# Fitting a minibinder to a Rieske domain

An exposed phenylalanine marks this site on a Rieske 2Fe-2S domain-containing protein from an Actinomycetota bacterium. Its aromatic ring sits on a strand, near loops bearing polar and charged side chains. The binder is a helical protein of 88 residues.

Target sequence: MDEANQDILACSVNELKDAGKYILNYCGEEIVLFWNQGEIKVINNICIHKKRKLSQGFILQNRVVCPGHQWAFNLDSGYCRERDRTQQIYQSRIENEKVIIEFIKPDPIDLPNCDKTI

Starting binder sequence: QEFTELEIRMLAAAYQAFQEQGEMPTEEQVEAGFIKFLAEERGGSKAAVKAAAAKLAAMSPRRRRLLLRYFRRYWRQSPRYQRFLRRQ

Computed backbone of the complex, before any changes:
Amino acid sequence: MDEANQDILACSVNELKDAGKYILNYCGEEIVLFWNQGEIKVINNICIHKKRKLSQGFILQNRVVCPGHQWAFNLDSGYCRERDRTQQIYQSRIENEKVIIEFIKPDPIDLPNCDKTI
Amino acid sequence: QEFTELEIRMLAAAYQAFQEQGEMPTEEQVEAGFIKFLAEERGGSKAAVKAAAAKLAAMSPRRRRLLLRYFRRYWRQSPRYQRFLRRQ
């Protein structure tokens, strides 16, 4: 069984609604879930620019804005229009009042522009 | 009212600049935050500050009011503002 691509249990829907966000770590990825206008949005928590945490940013009109240099990522596509860069997003669903994330492990070859270890 | 990415970034920068205070920032404070962000995008010199202020002043009054209204609505939802209200 390939554990890299699998469904993971994040939290209950009520926990997410009450807190507004939820953070977890899986397979070396830090992931944040947001409760945004009645929808669940799931995105990698570590901004691709300078590794700041998106969970410490701001959600404005379906975008999360990184607290570092205000890169704004669309919560549906992960796209940052002004920089033409994309943050990893994840699909989710609700089963039995639990939030399930459809995790896809990033391909190590798809770590571009990394000349040194983080 | 859908804002441009620049306007979204302006709002976020202003919100971040005042996030440690509980009291609602004044319109002048919020606009100063917008100017600071726009100036920093241009290198942050005195000339950049002057250009940023001119850019904000050239924005239509209606658009400026929409940004300020959105900022205030967003601010009211913050935990720090909610704590400020409980202490009044």
């Amino acid at each position: 069984m390939d554990e890299a691509n699998q469904d993971i249990l994040a939290c209950s829907v009520n926990e997410l609604k009450d807190a507004g966000k939820y953070i977890l770590n899986y397979c070396g990825e830090e992931i944040v879930l947001f409760w945004n206008q009645g929808e669940i949005k799931v995105i990698n928590n570590i901004c691709i620019h300078k590794k700041r945490k998106l969970s410490q940013g701001f959600i404005l009109q379906n975008r999360v804005v990184c607290p570092g240099h205000q890169w704004a990522f669309n919560l549906d596509s992960g796209y940052c229009r002004e920089r033409d860069r994309t943050q990893q997003i994840y699909q989710s669903r609700i089963e039995n009042e639990k939030v399930i994330i459809e995790f896809i492990k990033p391909d190590p070859i798809d770590l571009p522009n990394c000349d040194k270890t983080i | 009212q859908e804002f441009t990415e620049l306007e979204i970034r302006m709002l976020a920068a202003a919100y971040q600049a005042f996030q440690e205070q509980g009291e609602m920032p004044t319109e002048e404070q919020v606009e100063a935050g917008f100017i600071k962000f726009l100036a920093e995008e241009r290198g942050g010199s005195k000339a950049a500050v002057k250009a940023a202020a001119a850019k904000l002043a050239a924005m239509s009054p209606r658009r400026r009011r929409l940004l300020l209204r959105y900022f205030r609505r967003y601010w009211r939802q913050s935990p720090r503002y909610q704590r400020f209200l409980r202490r009044q």

Every structure and change in binding described here is computed, with nothing measured at the bench. Each step mutates the best design so far and is compared with it.

## Helix 1 and the opening loop

Step 1. What does A to P at position 13 do?

Prediction: Predicted affinity decreases sharply. The binder's A13 rests against target Q70, but the proline variant cannot be placed reliably. Proline lacks a backbone NH and probably disrupts helix 1.

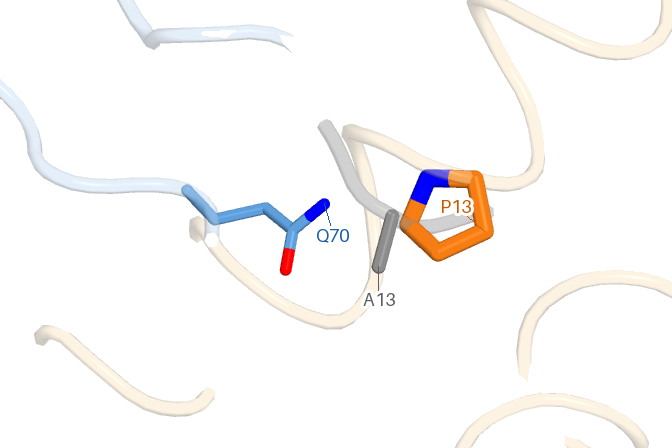
A to P at position 13 near target Q70, with the old side chain gray, the new one orange and target residues blue. These views use one predicted model apiece and draw its polar contacts as dashes; only those that persist from model to model count as bonds in the text.

Step 2. What about E to Q at position 2?

Prediction: Predicted affinity is essentially unchanged, and the mutation is not kept. In the binder's opening loop, glutamate only grazes target Q61 and R63, and glutamine grazes Q61. The charge seems to matter little.

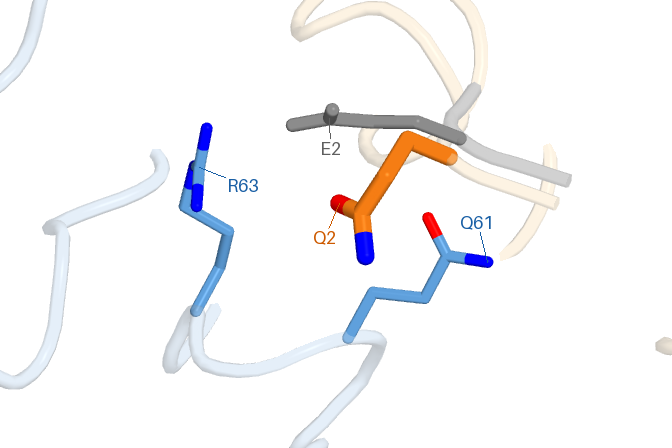
E to Q at position 2, with target Q61 and R63.

Step 3. How does A to I at position 12 fare?

Prediction: It is expected to hurt. Alanine nestles against target F58 and V65. Isoleucine meets target L60 and A72 instead, the binder moves, and its opening loop loses contacts with target Q61. The branched side chain appears too bulky here.

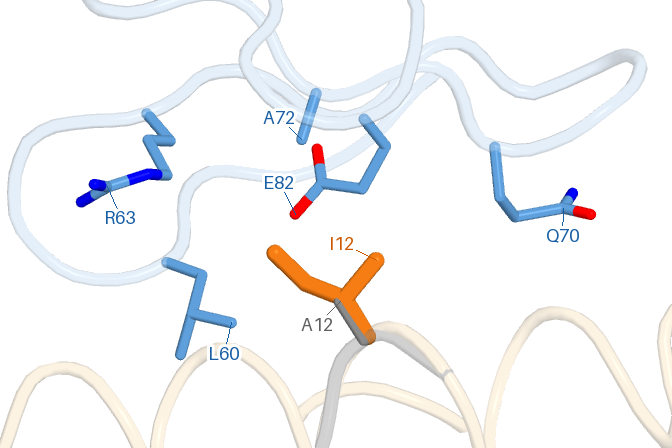
A to I at position 12, with the old binder overlaid on the new pose near target L60, Q70 and A72.

Step 4. And A to P at position 12?

Prediction: This is expected to hurt badly. Alanine's fit against target F58 and V65 gives way to an uncertain placement of the binder. Proline is compact, but likely distorts the helix.

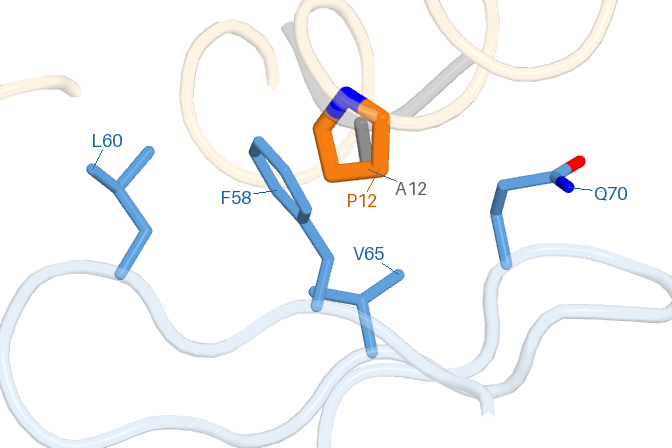
A to P at position 12, with target F58, L60, V65 and Q70.

## Around the target's Q61 and E82

Step 5. What follows from R to A at position 9?

Prediction: Predicted affinity decreases steeply, and no dependable pose emerges. From helix 1, R9 hydrogen bonds to the backbone of target H69 and Q70 and forms a salt bridge with E82, despite the target's positive R83 nearby. Alanine's side chain can do neither.

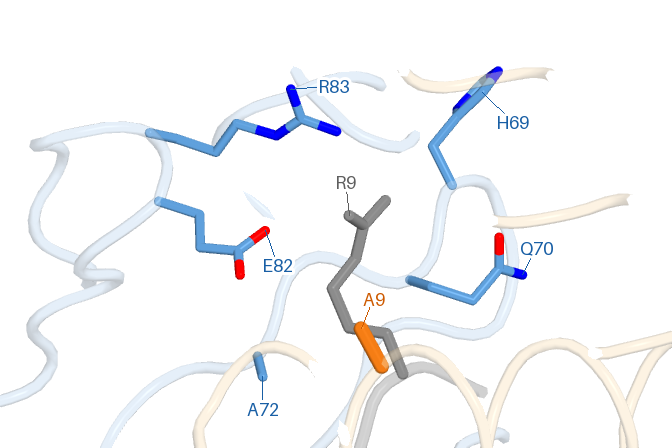
R to A at position 9, with target H69, Q70, E82 and R83.

Step 6. What is the effect of F to Q at position 3?

Prediction: The mutation is expected to hurt greatly, leaving the pose uncertain. The binder's F3 lies against target Q61 and hydrogen bonds to it through the backbone. Glutamine has the same backbone, so the ring may be what steadies this loop.

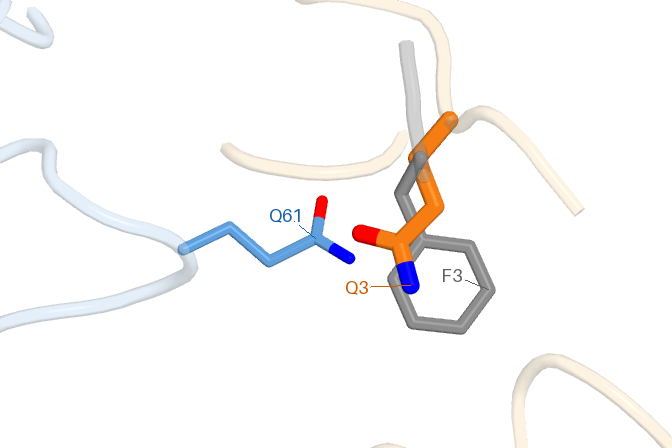
F to Q at position 3, with target Q61.

Step 7. What about F to T at position 3?

Prediction: Predicted affinity again decreases sharply, without a reliable pose. Threonine is small and polar, and presumably cannot replace the broad surface that phenylalanine offers target Q61.

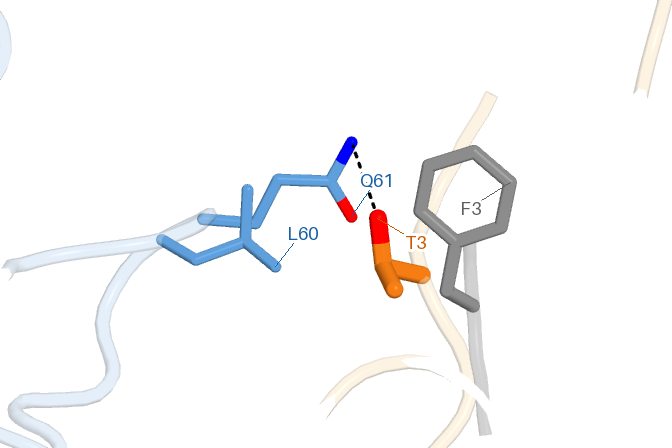
F to T at position 3, with target L60 and Q61.

Step 8. How does R to H at position 9 compare?

Prediction: It is expected to hurt severely, and the binder's placement is unresolved. Histidine is shorter than arginine and mostly neutral, so it probably cannot bridge the target's Q70 backbone and E82.

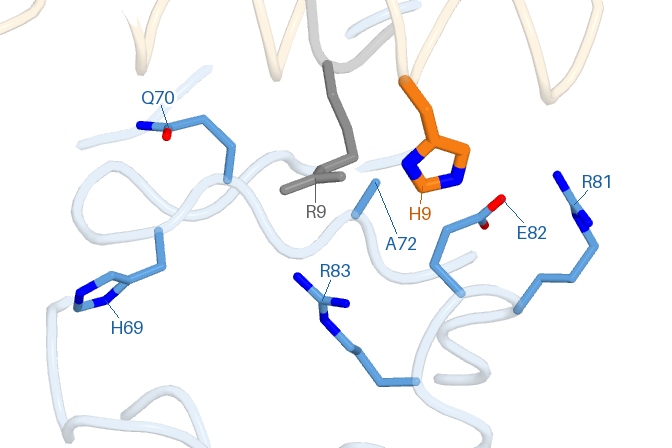
R to H at position 9, with target H69, Q70, E82 and R83.

Step 9. What happens with E to D at position 5?

Prediction: Predicted affinity increases, making this the best design so far. On helix 1, glutamate contacts target A72, R81 and E82 and hydrogen bonds to the R81 backbone. The shorter aspartate forms a salt bridge with target R63 instead, plausibly a better use of its charge. Binder R9 also gains contact with target A72, and binder Y15 with target L60.

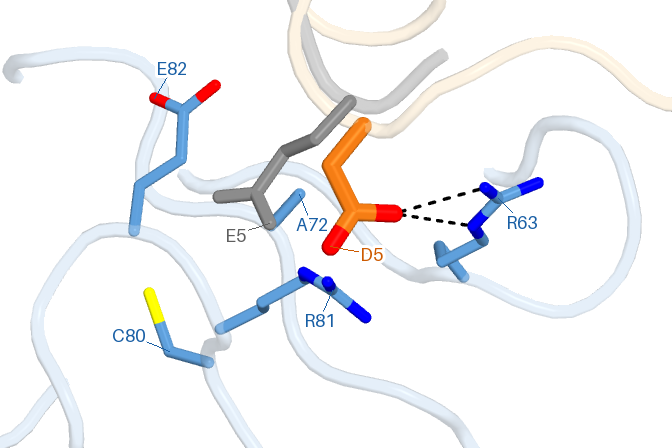
E to D at position 5, with target R63, A72, R81 and E82.

## Helices 2 and 4 and the edges of the site

Step 10. What comes of E to R at position 41 with Y to F at position 74?

Prediction: Together they are expected to hurt greatly. On helix 2, E41 sits near the like charge of target E82, which arginine merely brushes. On helix 4, Y74 hydrogen bonds to the backbone of target I59. Phenylalanine touches target F58 and L60 but lacks the hydroxyl for that bond. Either mutation could be responsible.

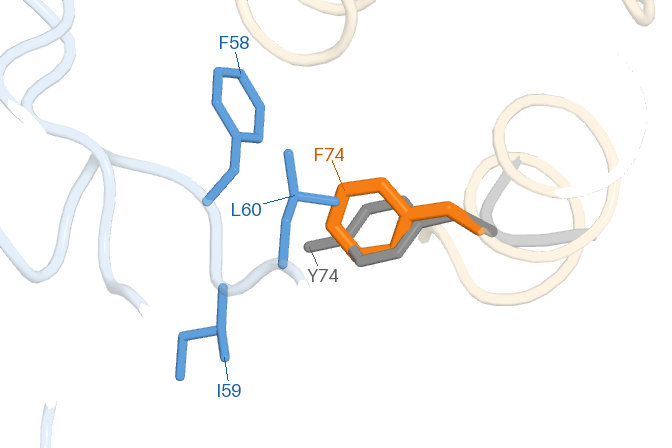
Y to F at position 74, with target F58, I59 and L60.

Step 11. What does L to N at position 6 do?

Prediction: Predicted affinity decreases. The binder's L6 makes a backbone hydrogen bond with target E82, whereas asparagine hardly reaches it, and binder F37 loses touch with target Q70. Asparagine favors helices less than leucine does and may loosen the start of helix 1.

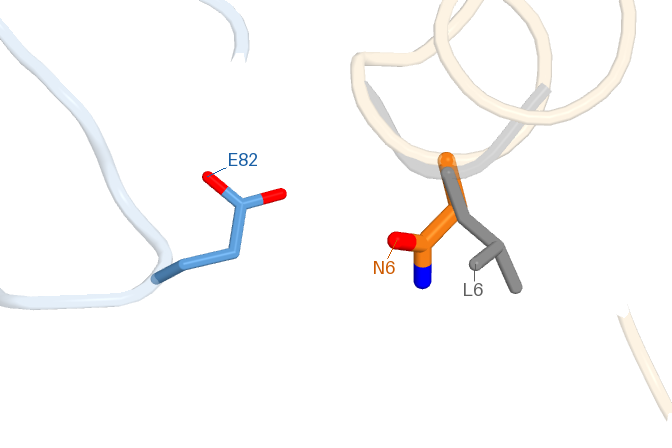
L to N at position 6, with target E82.

Step 12. How about E to M at position 2 with Y to V at position 70?

Prediction: The pair is expected to help, and both are carried forward. Methionine settles against target Q61, which glutamate only grazed. On helix 4, valine gives up tyrosine's contacts with target L60 and Q61, including a hydrogen bond. Binder L11 and Y74 gain contact with target F58, while binder Q1 and F3 lose some contacts. Neither mutation can be credited alone.

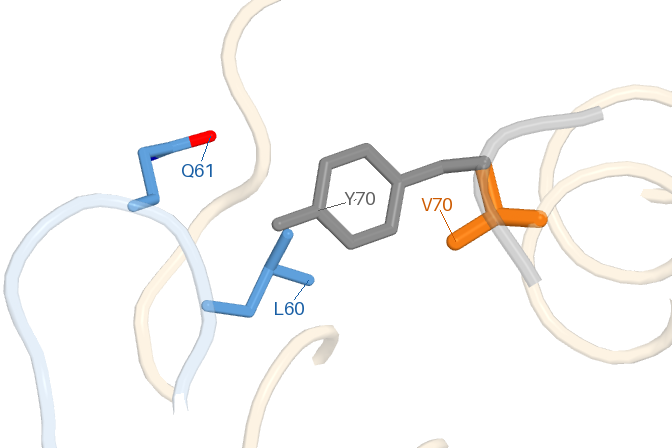
Y to V at binder position 70, with target L60 and Q61.

Step 13. What follows from F to D at position 37?

Prediction: Predicted affinity decreases steeply, with no trustworthy pose. From helix 2, F37 leans on target Q70. A small, charged aspartate removes the ring's surface and may also unsettle the binder's fold.

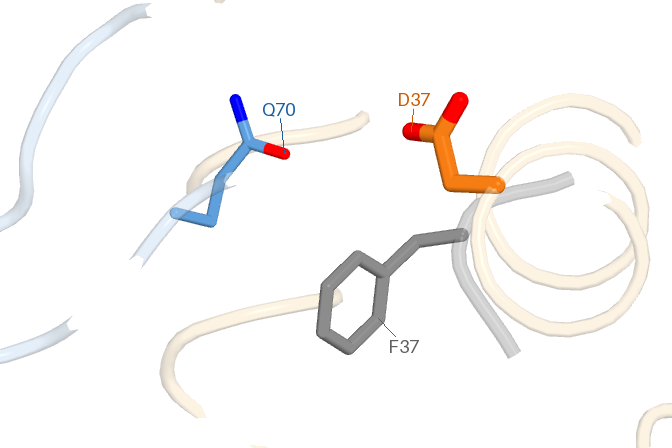
F to D at position 37, with the variant overlaid on the earlier pose near target Q70.

Step 14. And E to K at position 41?

Prediction: This is expected to hurt badly, and the pose becomes uncertain. In the best design so far, E41 forms a salt bridge with target R83. Lysine would turn that attraction into repulsion, as arginine may have done in step 10.

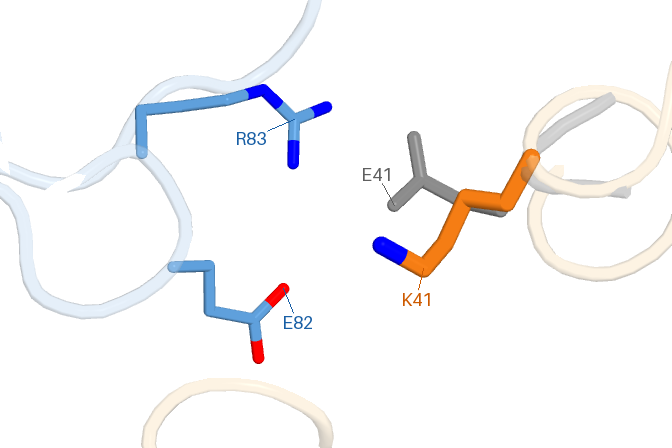
E to K at position 41, with the variant overlaid on the earlier pose near target E82 and R83.

## From the target's R63 to F58

Step 15. What is the effect of D to E at position 5 with R to K at position 9?

Prediction: Predicted affinity decreases sharply, and the binder cannot be placed reliably. The mutations disturb D5's salt bridge partner role with target R63 and R9's hydrogen bond to the target's Q70 backbone. The starting design tolerates E5, which casts suspicion on lysine and its lack of arginine's flat, hydrogen-bonding tip, but this step cannot separate the two.

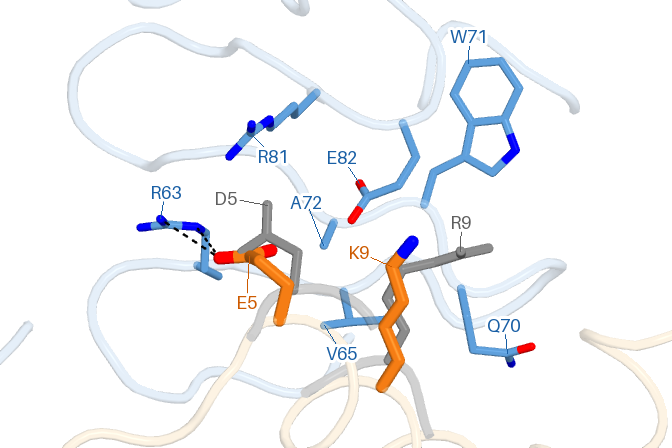
D to E at position 5 and R to K at position 9, with target R63, Q70, A72 and E82.

Step 16. How does Y to V at position 74 fare?

Prediction: It is expected to hurt greatly. Valine keeps contact with target F58 but loses L60 and the hydrogen bond to I59. The binder shifts, and although its Q77 takes up bonding to the I59 backbone, its M2 and I8 lose contact with target Q61. Tyrosine's reach and hydroxyl probably help set the orientation.

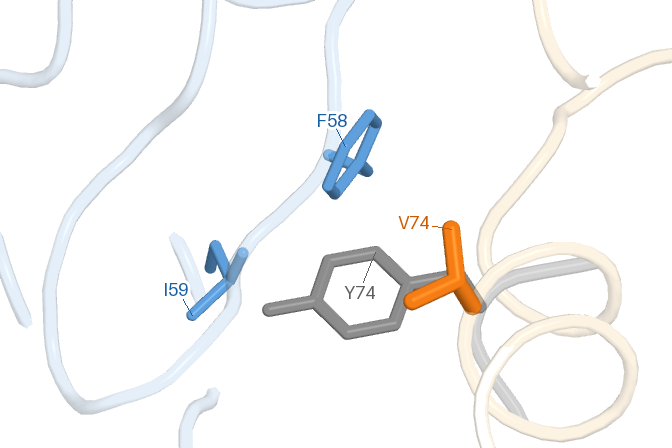
Y to V at position 74, with the old binder overlaid on the new pose near target F58 and I59.

Step 17. What happens with Q to F at position 16?

Prediction: Predicted affinity increases, and the mutation is kept. On helix 1, glutamine touches target P67 and hydrogen bonds to Q70. Phenylalanine gives up that bond and lies across target G57, F58 and P67. Covering this largely nonpolar patch apparently outweighs the loss.

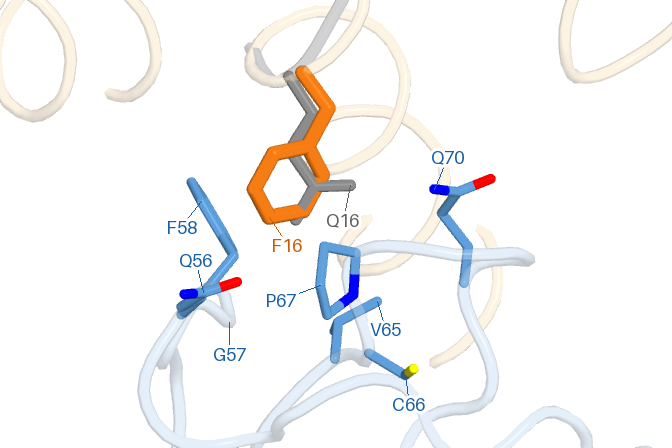
Q to F at position 16, with target G57, F58, P67 and Q70.

Step 18. What about R to G at position 80?

Prediction: The mutation is expected to help and is retained. Neither residue makes lasting contact with the target from helix 5, yet binder F16 gains contact with target V65, C66 and Q70. The effect seems indirect, and the contacts do not reveal its cause.

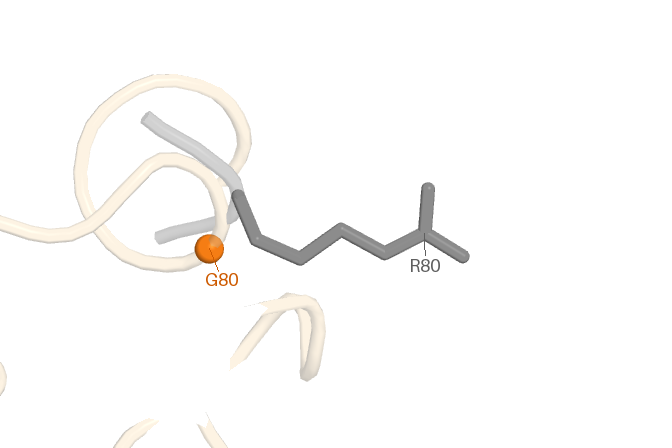
R to G at binder position 80, with no target residue close enough to draw.

## The whole interface

The best design overall comes from step 18 and carries M2, D5, F16, V70 and G80. Its interface is modelled with confidence, and its predicted affinity is far above the starting design's.

Final binder sequence: QMFTDLEIRMLAAAYFAFQEQGEMPTEEQVEAGFIKFLAEERGGSKAAVKAAAAKLAAMSPRRRRLLLRVFRRYWRQSPGYQRFLRRQ

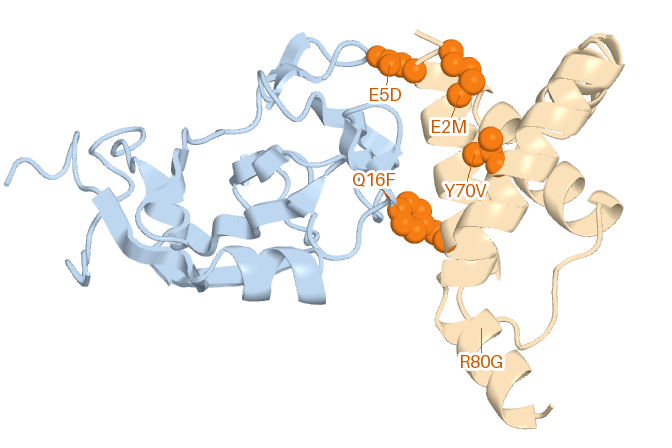
The final complex, with the target pale blue, the binder pale orange and side chains that differ from the start as orange spheres.

The predictions favor an unbroken helix 1 covering the target's nonpolar patch around F58, L60, V65 and P67. Binder I8, L11 and Y15 supply hydrophobic surface, with a small alanine at 12 and a phenylalanine at 16. Binder F3 lies against target L60, A13 and F37 meet target Q70, and L6 is preferred over asparagine.

Around this patch, they favor specific polar partners from the binder: aspartate at 5 for target R63, arginine at 9 for the target's Q70 backbone and E82, glutamate at 41 for target R83, and tyrosine at 74 for the target's I59 backbone.

The binder changes they disfavor are proline at 12 or 13, branched bulk at 12, polar or charged replacements for the rings at 3 and 37, positive charge at 41, and shorter side chains at 9 or 74.